# Side-chain substitutions in a minibinder against an FMN reductase-like protein

The target is an NADPH-dependent FMN reductase-like domain-containing protein. The site is largely helical, with adjoining loops, and combines nonpolar surface with charged side chains. The binder is a 75-residue helical miniprotein. All structures and binding outcomes described here are computational estimates, and none has been measured.

Target sequence: MKILGISLGRLNGNNDCMCKEALMGAGEMGAEVEFIHLFDLNIQHCTGCNACSAKAFSGKGNKCVINDDFEWLVDKMYDADGIIFAVPIFCEGGPGLFHTIMDRFGPRMDKATCLIGEKTAPGSIDPRYISNKICVSYISFGGSEWITRVQADCFIQSMTPQWKIIDNKFYDHSLNIMGDDTKIAEIHQVGVNMYHACKDPDHASYQSEPGVCPHCHGREFYFAENGDVVCNQCGIAGRMEITENGPRFVYDEEKQVPIAHDVLSGKFAHMEDIGRMLGAQMEFKKTDTYKTRLKKYKDFISASKPER

Starting binder sequence: PTEEEIKQLKKEILDYKDELTKDELHMLLTVARFNYVQFMEGNDDVTDEELDQIYENLKRMFKRLKEEKEEEKRQ

Modelled complex:
């Protein structure tokens, strides 16, 4: 059993140290542990090209065309049974480096894209991307009590490869966490929890405090103009009931779970919707309305750029 | 493939939709729509060879699924 720790913090800062504490928890149980300090890697932003999808559907595998350290990181992640991310808070969410990695995950690591690619060109997709049962946990660190989006960012990252989330813990007031025996013990337990999850991933379950959304444990909700309340993580729509024990999110499971963003059928439904809209856009781009409007903007002004 | 060939294959898939599971239909349409969109955009990161191969692979996938459905009817 191999458990990988990935820290997005500064060298030997709180994120590095707490990631190693979680790895100590896993290692004491008997796991082989590996640690990655993500700032050591050269990882460029995703350009939004479609090269990885085109490869997947043409039988050429699905590796990203950008020549940097991301493909090395992908190989490390898919060699692990469990992954623990240590995530610092920047601007009330995951830092830019976290979002850079998250963007590089899809469609390259998107579970639905990998499955479709294997179906389209049998034998062409690395089996690790299809049959993996990788468990993932997140420990995130903020300096204050301000509400953050970091747990939602973490959950959304796990949706793309469809990894099973075990822990998603946010630690506020964490600047002096190296002196906080209680939080350190909890973080050690994150490593122990990961070990147990990886021994039986089919029966592994979420180990952190339940969220308001019963499906994905989300705590952030969008209030739609039609009166729906929508979980900002999984996309399930319902209503919020106020009870003596706090808010209760209520939804129609038969209608909502099949289209949730974190389940495979929901990923397919989303891809269908986007494909339809993009197809319609291609027909629109043939029109004189589009061509004339595009020419208006192209003729107006050119972008400034540095001399090179 | 030509624009008309891509559109025709998508139409053939839609004409067969009642024999397909929802997931099977979504997979076929995803590849068909991807092929159309990339063909129309002329993206430098997606080659003409890749677009041709995607079209052929989509045809093969659809043929395999049709054969599977006919075998299921015999059982």
């Amino acid at each position: 059993m191999k458990i990988l720790g990935i820290s997005l913090g500064r060298l030997n800062g709180n994120n590095d140290c707490m990631c190693k504490e979680a790895l100590m928890g896993a290692g004491e149980m008997g796991a082989e542990v590996e640690f990655i300090h993500l700032f050591d890697l050269n990882i460029q932003h995703c350009t939004g090209c479609n090269a990885c999808s085109a490869k997947a559907f043409s039988g050429k595998g699905n590796k990203c065309v950008i020549n940097d350290d991301f493909e090395w990181l992908v190989d490390k992640m898919y060699d692990a049974d469990g992954i623990i991310f240590a995530v610092p808070i920047f601007c009330e969410g995951g830092p830019g480096l976290f979002h850079t990695i998250m963007d590089r995950f899809g469609p390259r690591m998107d579970k639905a894209t990998c499955l479709i690619g294997e179906k389209t060109a049998p034998g062409s997709i690395d089996p690790r991307y299809i049959s993996n049962k990788i468990c993932v946990s997140y420990i995130s660190f903020g300096g204050s009590e301000w509400i953050t989006r970091v747990q939602a960012d973490c959950f959304i990252q796990s949706m793309t490869p469809q990894w099973k989330i075990i822990d998603n813990k946010f630690y506020d007031h964490s600047l002096n966490i190296m002196g906080d025996d209680t939080k350190i013990a909890e973080i050690h337990q994150v490593g122990v929890n990961m070990y147990h999850a990886c021994k039986d991933p089919d029966h592994a379950s979420y180990q952190s405090e339940p969220g308001v959304c019963p499906h994905c444990h989300g705590r952030e909700f969008y209030f739609a103009e039609n009166g729906d309340v929508v979980c900002n993580q999984c996309g399930i729509a319902g209503r919020m009931e106020i009870t003596e024990n706090g808010p209760r999110f209520v939804y129609d499971e038969e209608k909502q779970v099949p289209i949730a963003h974190d389940v495979l059928s929901g990923k397919f439904a989303h891809m269908e919707d986007i494909g339809r809209m993009l197809g319609a856009q291609m027909e629109f781009k043939k029109t004189d309305t589009y061509k004339t409007r595009l020419k208006k903007y192209k003729d107006f002004i050119s972008a400034s750029k540095p001399e090179r | 493939p030509t624009e008309e060939e891509i559109k025709q294959l998508k139409k053939e898939i839609l004409d067969y939709k009642d024999e397909l599971t929802k997931d099977e239909l979504h997979m076929l349409l995803t590849v068909a729509r991807f092929n159309y969109v990339q063909f129309m955009e002329g993206n430098d990161d997606v080659t003409d060879e890749e677009l041709d191969q995607i079209y052929e692979n989509l045809k093969r996938m659809f043929k395999r699924l049709k054969e599977e459905k006919e075998e299921e009817k015999r059982q």

In the starting model, the binder's second helix lies along the target's Phe268 to Lys286 stretch and also reaches Phe57 and Ile116. Its third helix faces target Ala54 to Lys60 and Lys119 to Pro122, while the preceding loop sits near target Cys49. The first helix contributes salt bridges. Each step modifies the current lead, initially the starting design, and is compared with it.

## Step 1: L29P + N57Q

This pair is predicted to destabilize the complex severely and is not retained. No reliable pose emerges, so any explanation rests on the earlier contacts. Binder Leu29 only grazes target Glu272, but proline lacks a backbone amide hydrogen and could disrupt the second helix. Binder Asn57 hydrogen-bonds to the backbone of target Phe57, a bond that the longer glutamine might not reproduce.

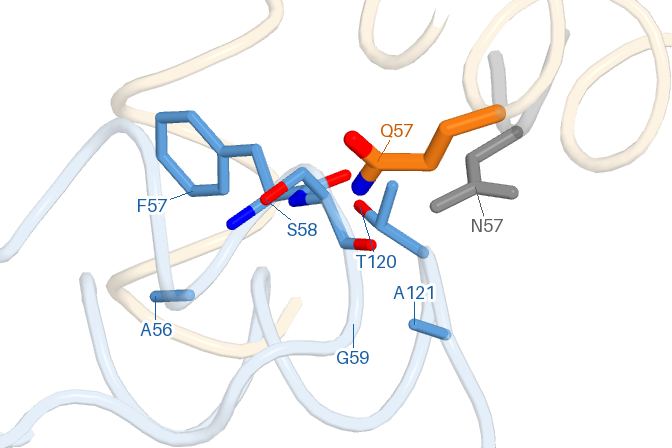
N57Q near target Phe57, Ser58 and Thr120, with the variant overlaid on the earlier pose (old side chain gray, new orange, target residues blue). Each close-up shows one of several predicted models, with close polar atoms joined by dashes; the description keeps to bonds found in a majority of the models.

## Step 2: V46M + M61T

Marked destabilization is predicted, and the starting design remains the current lead. Binder Met46 touches target Asn50 and Ala54, as valine does. At binder position 61, threonine keeps target Thr120 but loses Lys119, and nearby binder Arg64 loses target Pro122. The shorter side chain may cover this patch less well, although its effect cannot be separated from that of V46M.

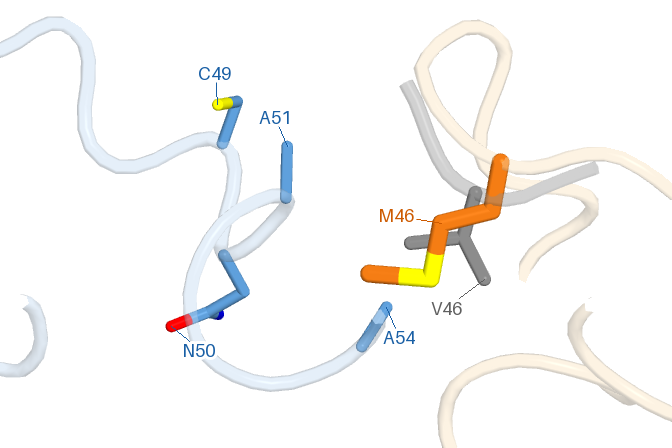
V46M with target Cys49, Asn50, Ala51 and Ala54.

## Step 3: D23E + D45H

These substitutions are predicted to stabilize the complex, and the variant becomes the current lead. Binder residue 23 rests against target Phe268 as either acid. In the binder's loop, His45 keeps the aspartate's contact with target Cys49 and adds Val65, plausibly because a largely uncharged ring suits these nonpolar neighbors better than a carboxylate. Binder Asn43 also gains a hydrogen bond to the target Cys49 backbone, and binder Glu50 a salt bridge to target Lys55. The gains cluster around the loop, suggesting a role for His45 without isolating it.

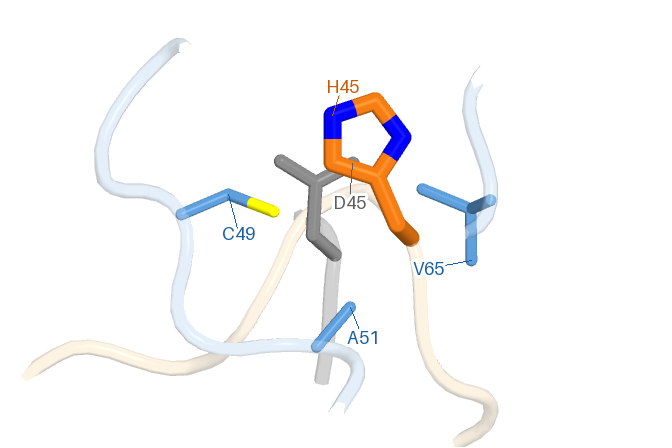
D45H with target Cys49, Ala51 and Val65.

## Step 4: V31Y + F34Y

The complex is predicted to be far less stable, with no trustworthy pose, and both changes are dropped. In the current lead, binder Val31 and Phe34 both lie against target Phe57, and Phe34 also covers target Asn50, Ser53 and Ala54. Tyrosine adds considerable bulk at position 31 and a hydroxyl at position 34, either of which might crowd this closely packed region.

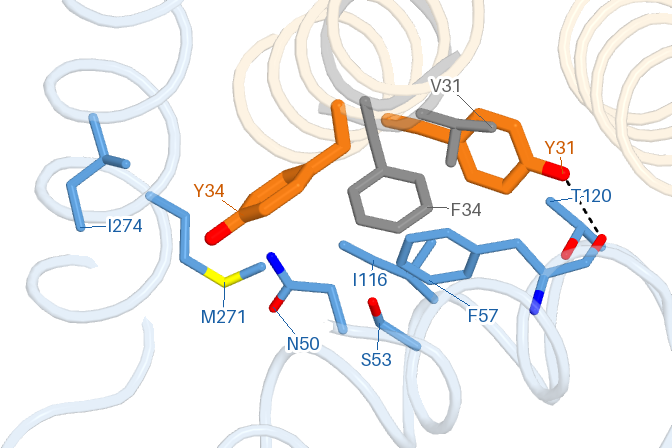
V31Y and F34Y with target residues including Asn50, Ser53, Phe57 and Ile116.

## Step 5: L29I + F34I

This variant is predicted to destabilize the complex and is set aside. Binder Ile29, like leucine, makes only marginal contact with target Glu272. Binder Ile34 retains target Phe57 but no longer reaches Asn50, Ser53 or Ala54. A small, branched side chain probably cannot fill the space occupied by the flat phenyl ring.

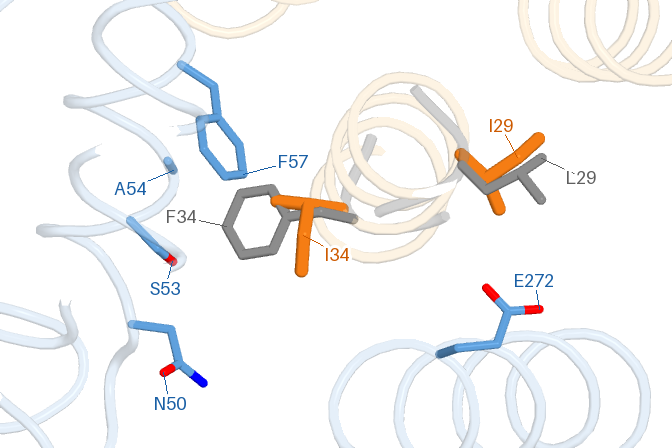
L29I and F34I with target Asn50, Ser53, Ala54, Phe57 and Glu272.

## Step 6: H26S + R74K

Predicted stability is essentially unchanged, and the current lead stays in place. Binder His26 packs against target Phe268 and Glu272, which serine only brushes, and binder Arg33 loses its salt bridge to Glu272. Binder residue 74 has no persistent target contact in either form. The histidine packing and that salt bridge thus appear dispensable in this setting.

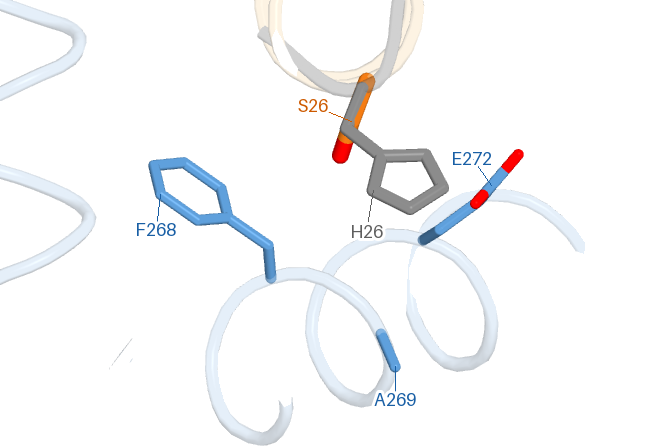
H26S with target Phe268, Ala269 and Glu272.

## Step 7: R33N + N57V

A large loss of stability is predicted, so neither substitution is kept. Binder Arg33 pairs with target Glu272 and extends along Gly275 and Arg276, whereas asparagine reaches only Gly275. Binder Val57 touches target Thr120 but cannot make the asparagine's hydrogen bonds to the backbone of target Phe57 and Ser58. Polar interactions disappear on both helices, and either loss could contribute.

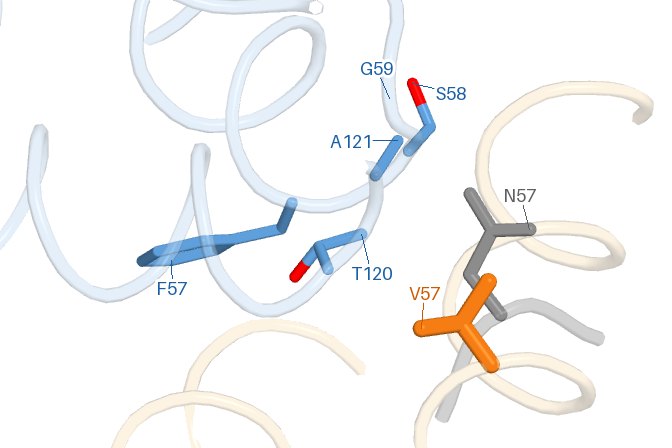
N57V with target Phe57, Ser58, Gly59, Thr120 and Ala121.

## Step 8: F34L + I54R

Together these changes are predicted to destabilize the complex greatly; the pose is uncertain and the variant is discarded. In the current lead, binder Phe34 and Ile54 share a surface formed by target Ala54 and Phe57. Leucine removes the aromatic ring, and arginine brings a long, charged side chain to a mostly nonpolar patch, so both may be poor matches.

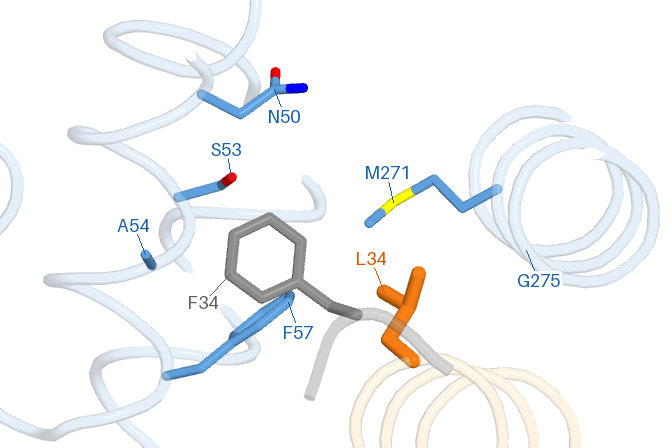
F34L with target residues including Asn50, Ser53, Ala54 and Phe57.

## Step 9: E50D + L65A

The prediction is a less stable complex, leaving the current lead unchanged. Binder Glu50 forms a salt bridge with target Lys55 and leans on Lys60, while the shorter aspartate pairs with Lys60 instead. Binder Ala65 gives up the leucine's slight contact with target Lys119. The cost might come from the exchange of lysine partners or from poorer packing within the binder.

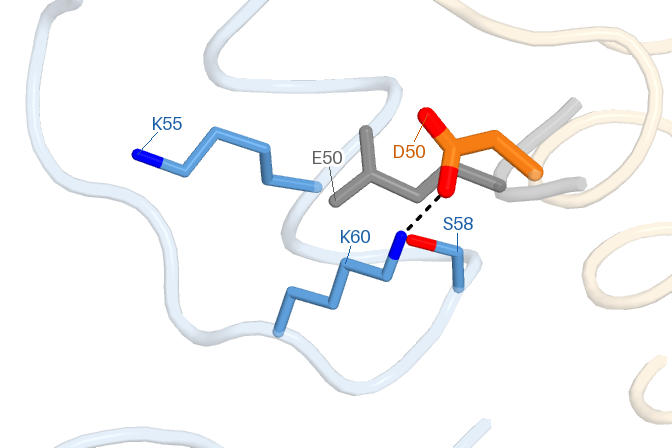
E50D with target Lys55, Ser58 and Lys60.

## Step 10: F34K + Y36F

This combination is predicted to destabilize the complex strongly and is not adopted. Binder Lys34, like isoleucine earlier, keeps only target Phe57 of the phenylalanine's partners, and it introduces a charge beside that ring. Binder Phe36 still lies on target Met282 and adds Gly279, but without a hydroxyl it loses the hydrogen bond to target Glu283. Both changes offer plausible explanations.

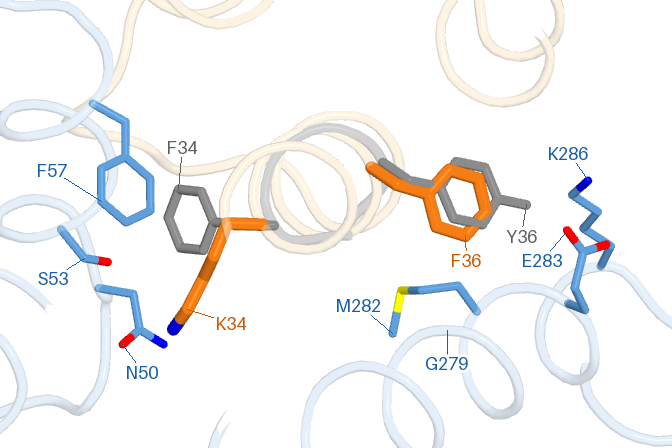
F34K and Y36F with target residues including Asn50, Ser53, Phe57, Met282 and Glu283.

## Step 11: Y36F + I54L

Here too the predicted destabilization is large, and the current lead stands. Binder residue 36 again loses its hydrogen bond to target Glu283. Binder Leu54 keeps target Phe57 and Ser58 but loses Ala54, presumably because it branches farther from the backbone than isoleucine. The recurring result suggests that the tyrosine hydroxyl matters, though Y36F is accompanied by another packing loss each time.

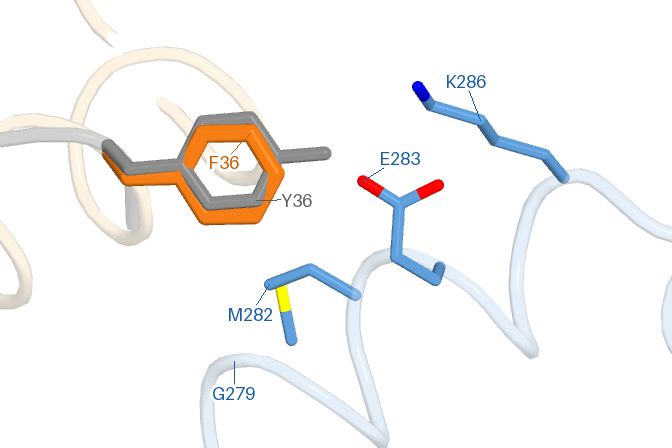
Y36F with target Gly279, Met282, Glu283 and Lys286.

## Step 12: E23Q + I54V

The pair is predicted to lower the stability of the complex and is not carried forward. Binder Gln23 preserves the contact with target Phe268. Binder Val54, one carbon smaller than isoleucine, loses target Ala54, and binder Phe34 slips away from target Asn50. As with leucine, the missing Ala54 contact points to a preference for the particular shape of isoleucine.

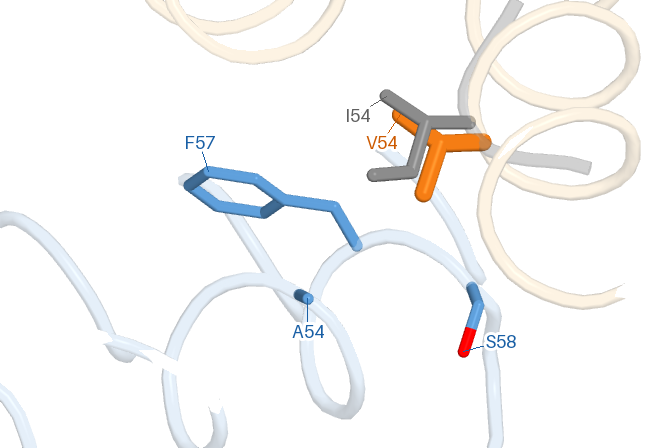
I54V with target Ala54, Phe57 and Ser58.

## Step 13: E23D + M61W

The complex is predicted to be stabilized, making this variant the current lead. Binder position 23 returns to aspartate and now touches target Ser265 as well as Phe268. Binder Trp61 keeps the methionine's contacts with target Lys119 and Thr120 and extends to Ile116, although binder Arg64 loses target Pro122. The broad indole ring probably covers the isoleucine and the nonpolar parts of the lysine and threonine more fully, but Asp23 may share in the gain.

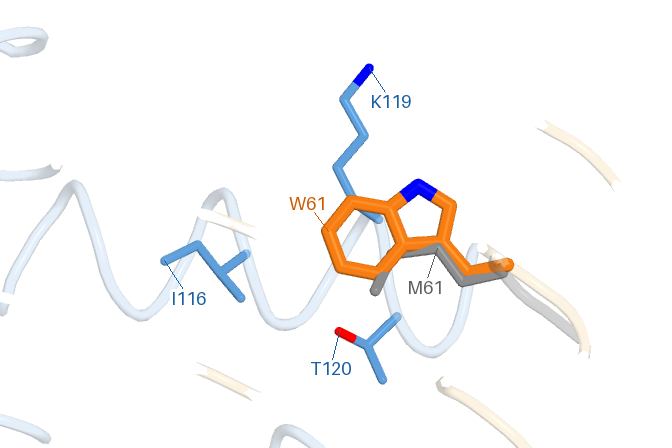
M61W with target Ile116, Lys119 and Thr120.

## Step 14: M27L + R33G

Stability is predicted to fall sharply, and the changes are not retained. Binder Leu27 preserves the methionine's contacts with target Ile116 and Phe268. Binder Gly33 has no lasting target contact, giving up the arginine's salt bridge and backbone hydrogen bond to target Glu272 and its packing on Gly275 and Arg276. Glycine also tends to weaken helices, making R33G the likelier cause.

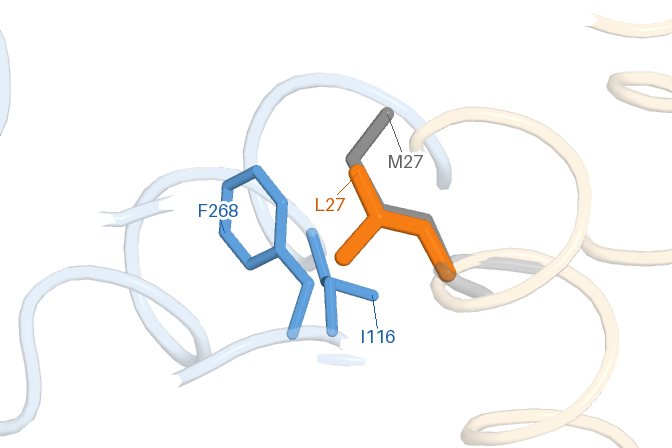
M27L with target Ile116 and Phe268.

## Step 15: E3D + H26L

These substitutions are predicted to destabilize the complex substantially, so the current lead is kept. Binder Asp3 hardly reaches target Lys286, with which glutamate forms a salt bridge. Binder Leu26 retains target Phe268 and Glu272 but loses Ala269. Since serine is tolerated at position 26, lost histidine packing is an unlikely explanation by itself. The missing salt bridge, or a nonpolar leucine beside target Glu272, may be responsible.

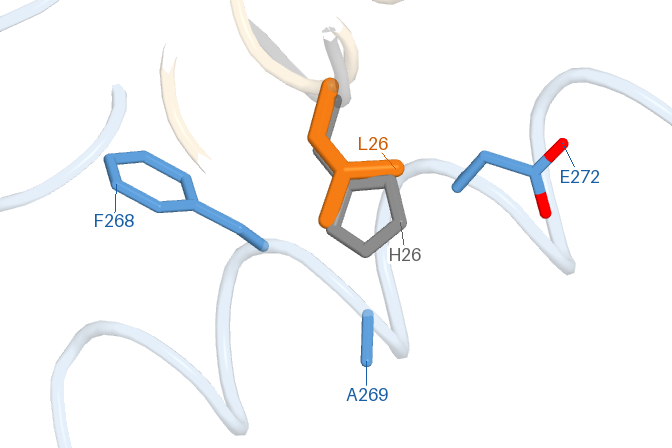
H26L with target Phe268, Ala269 and Glu272.

## Step 16: E41I + W61N

A much less stable complex is predicted, and the variant is dropped. Binder Ile41 still touches target Met282 but cannot form the glutamate's salt bridge with Lys285. Binder Asn61 trades the tryptophan's packing on target Ile116, Lys119 and Thr120 for a hydrogen bond to the Thr120 backbone. As with threonine, a small polar residue seems to cover this patch poorly, though the lost salt bridge may also count.

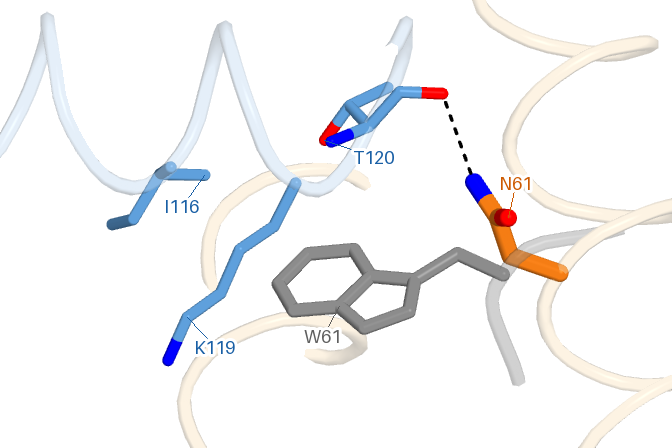
W61N with target Ile116, Lys119 and Thr120.

## Final design and preferences of the site

The best design overall comes from step 13 and differs from the start by D45H + M61W. It is predicted to form a far more stable complex than the starting design, with a confidently modelled interface.

Final binder sequence: PTEEEIKQLKKEILDYKDELTKDELHMLLTVARFNYVQFMEGNDHVTDEELDQIYENLKRWFKRLKEEKEEEKRQ

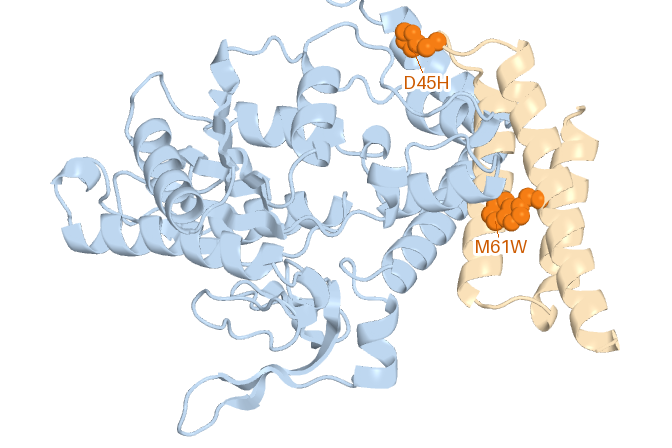
The final complex, with the target pale blue, the binder pale orange and the side chains that differ from the start shown as orange spheres.

Because the substitutions come in pairs, preferences at single positions are inferences. The predictions favor a closely fitted nonpolar center, with binder Phe34 and Ile54, flanked by Val31, against target Ala54 and Phe57. On either side they favor rings: a large aromatic at binder position 61 over target Ile116, Lys119 and Thr120, and histidine at position 45 beside target Cys49 and Val65.

Around this center, the predictions favor polar side chains of the appropriate reach. Binder Asn57 bonds to the target backbone at Phe57 and Ser58, binder Tyr36 to target Glu283, and binder Arg33 lies along the target helix from Glu272 to Arg276. Glutamates at binder positions 3, 41 and 50 meet target Lys286, Lys285 and Lys55, respectively, while positions 26 and 74 appear to tolerate serine and lysine.

The predictions disfavor added charge or altered shape in the center, small polar residues at position 61, shortened acids at positions 3 and 50, removal of the hydrogen-bonding groups at positions 36 and 57, and proline or glycine within the second helix.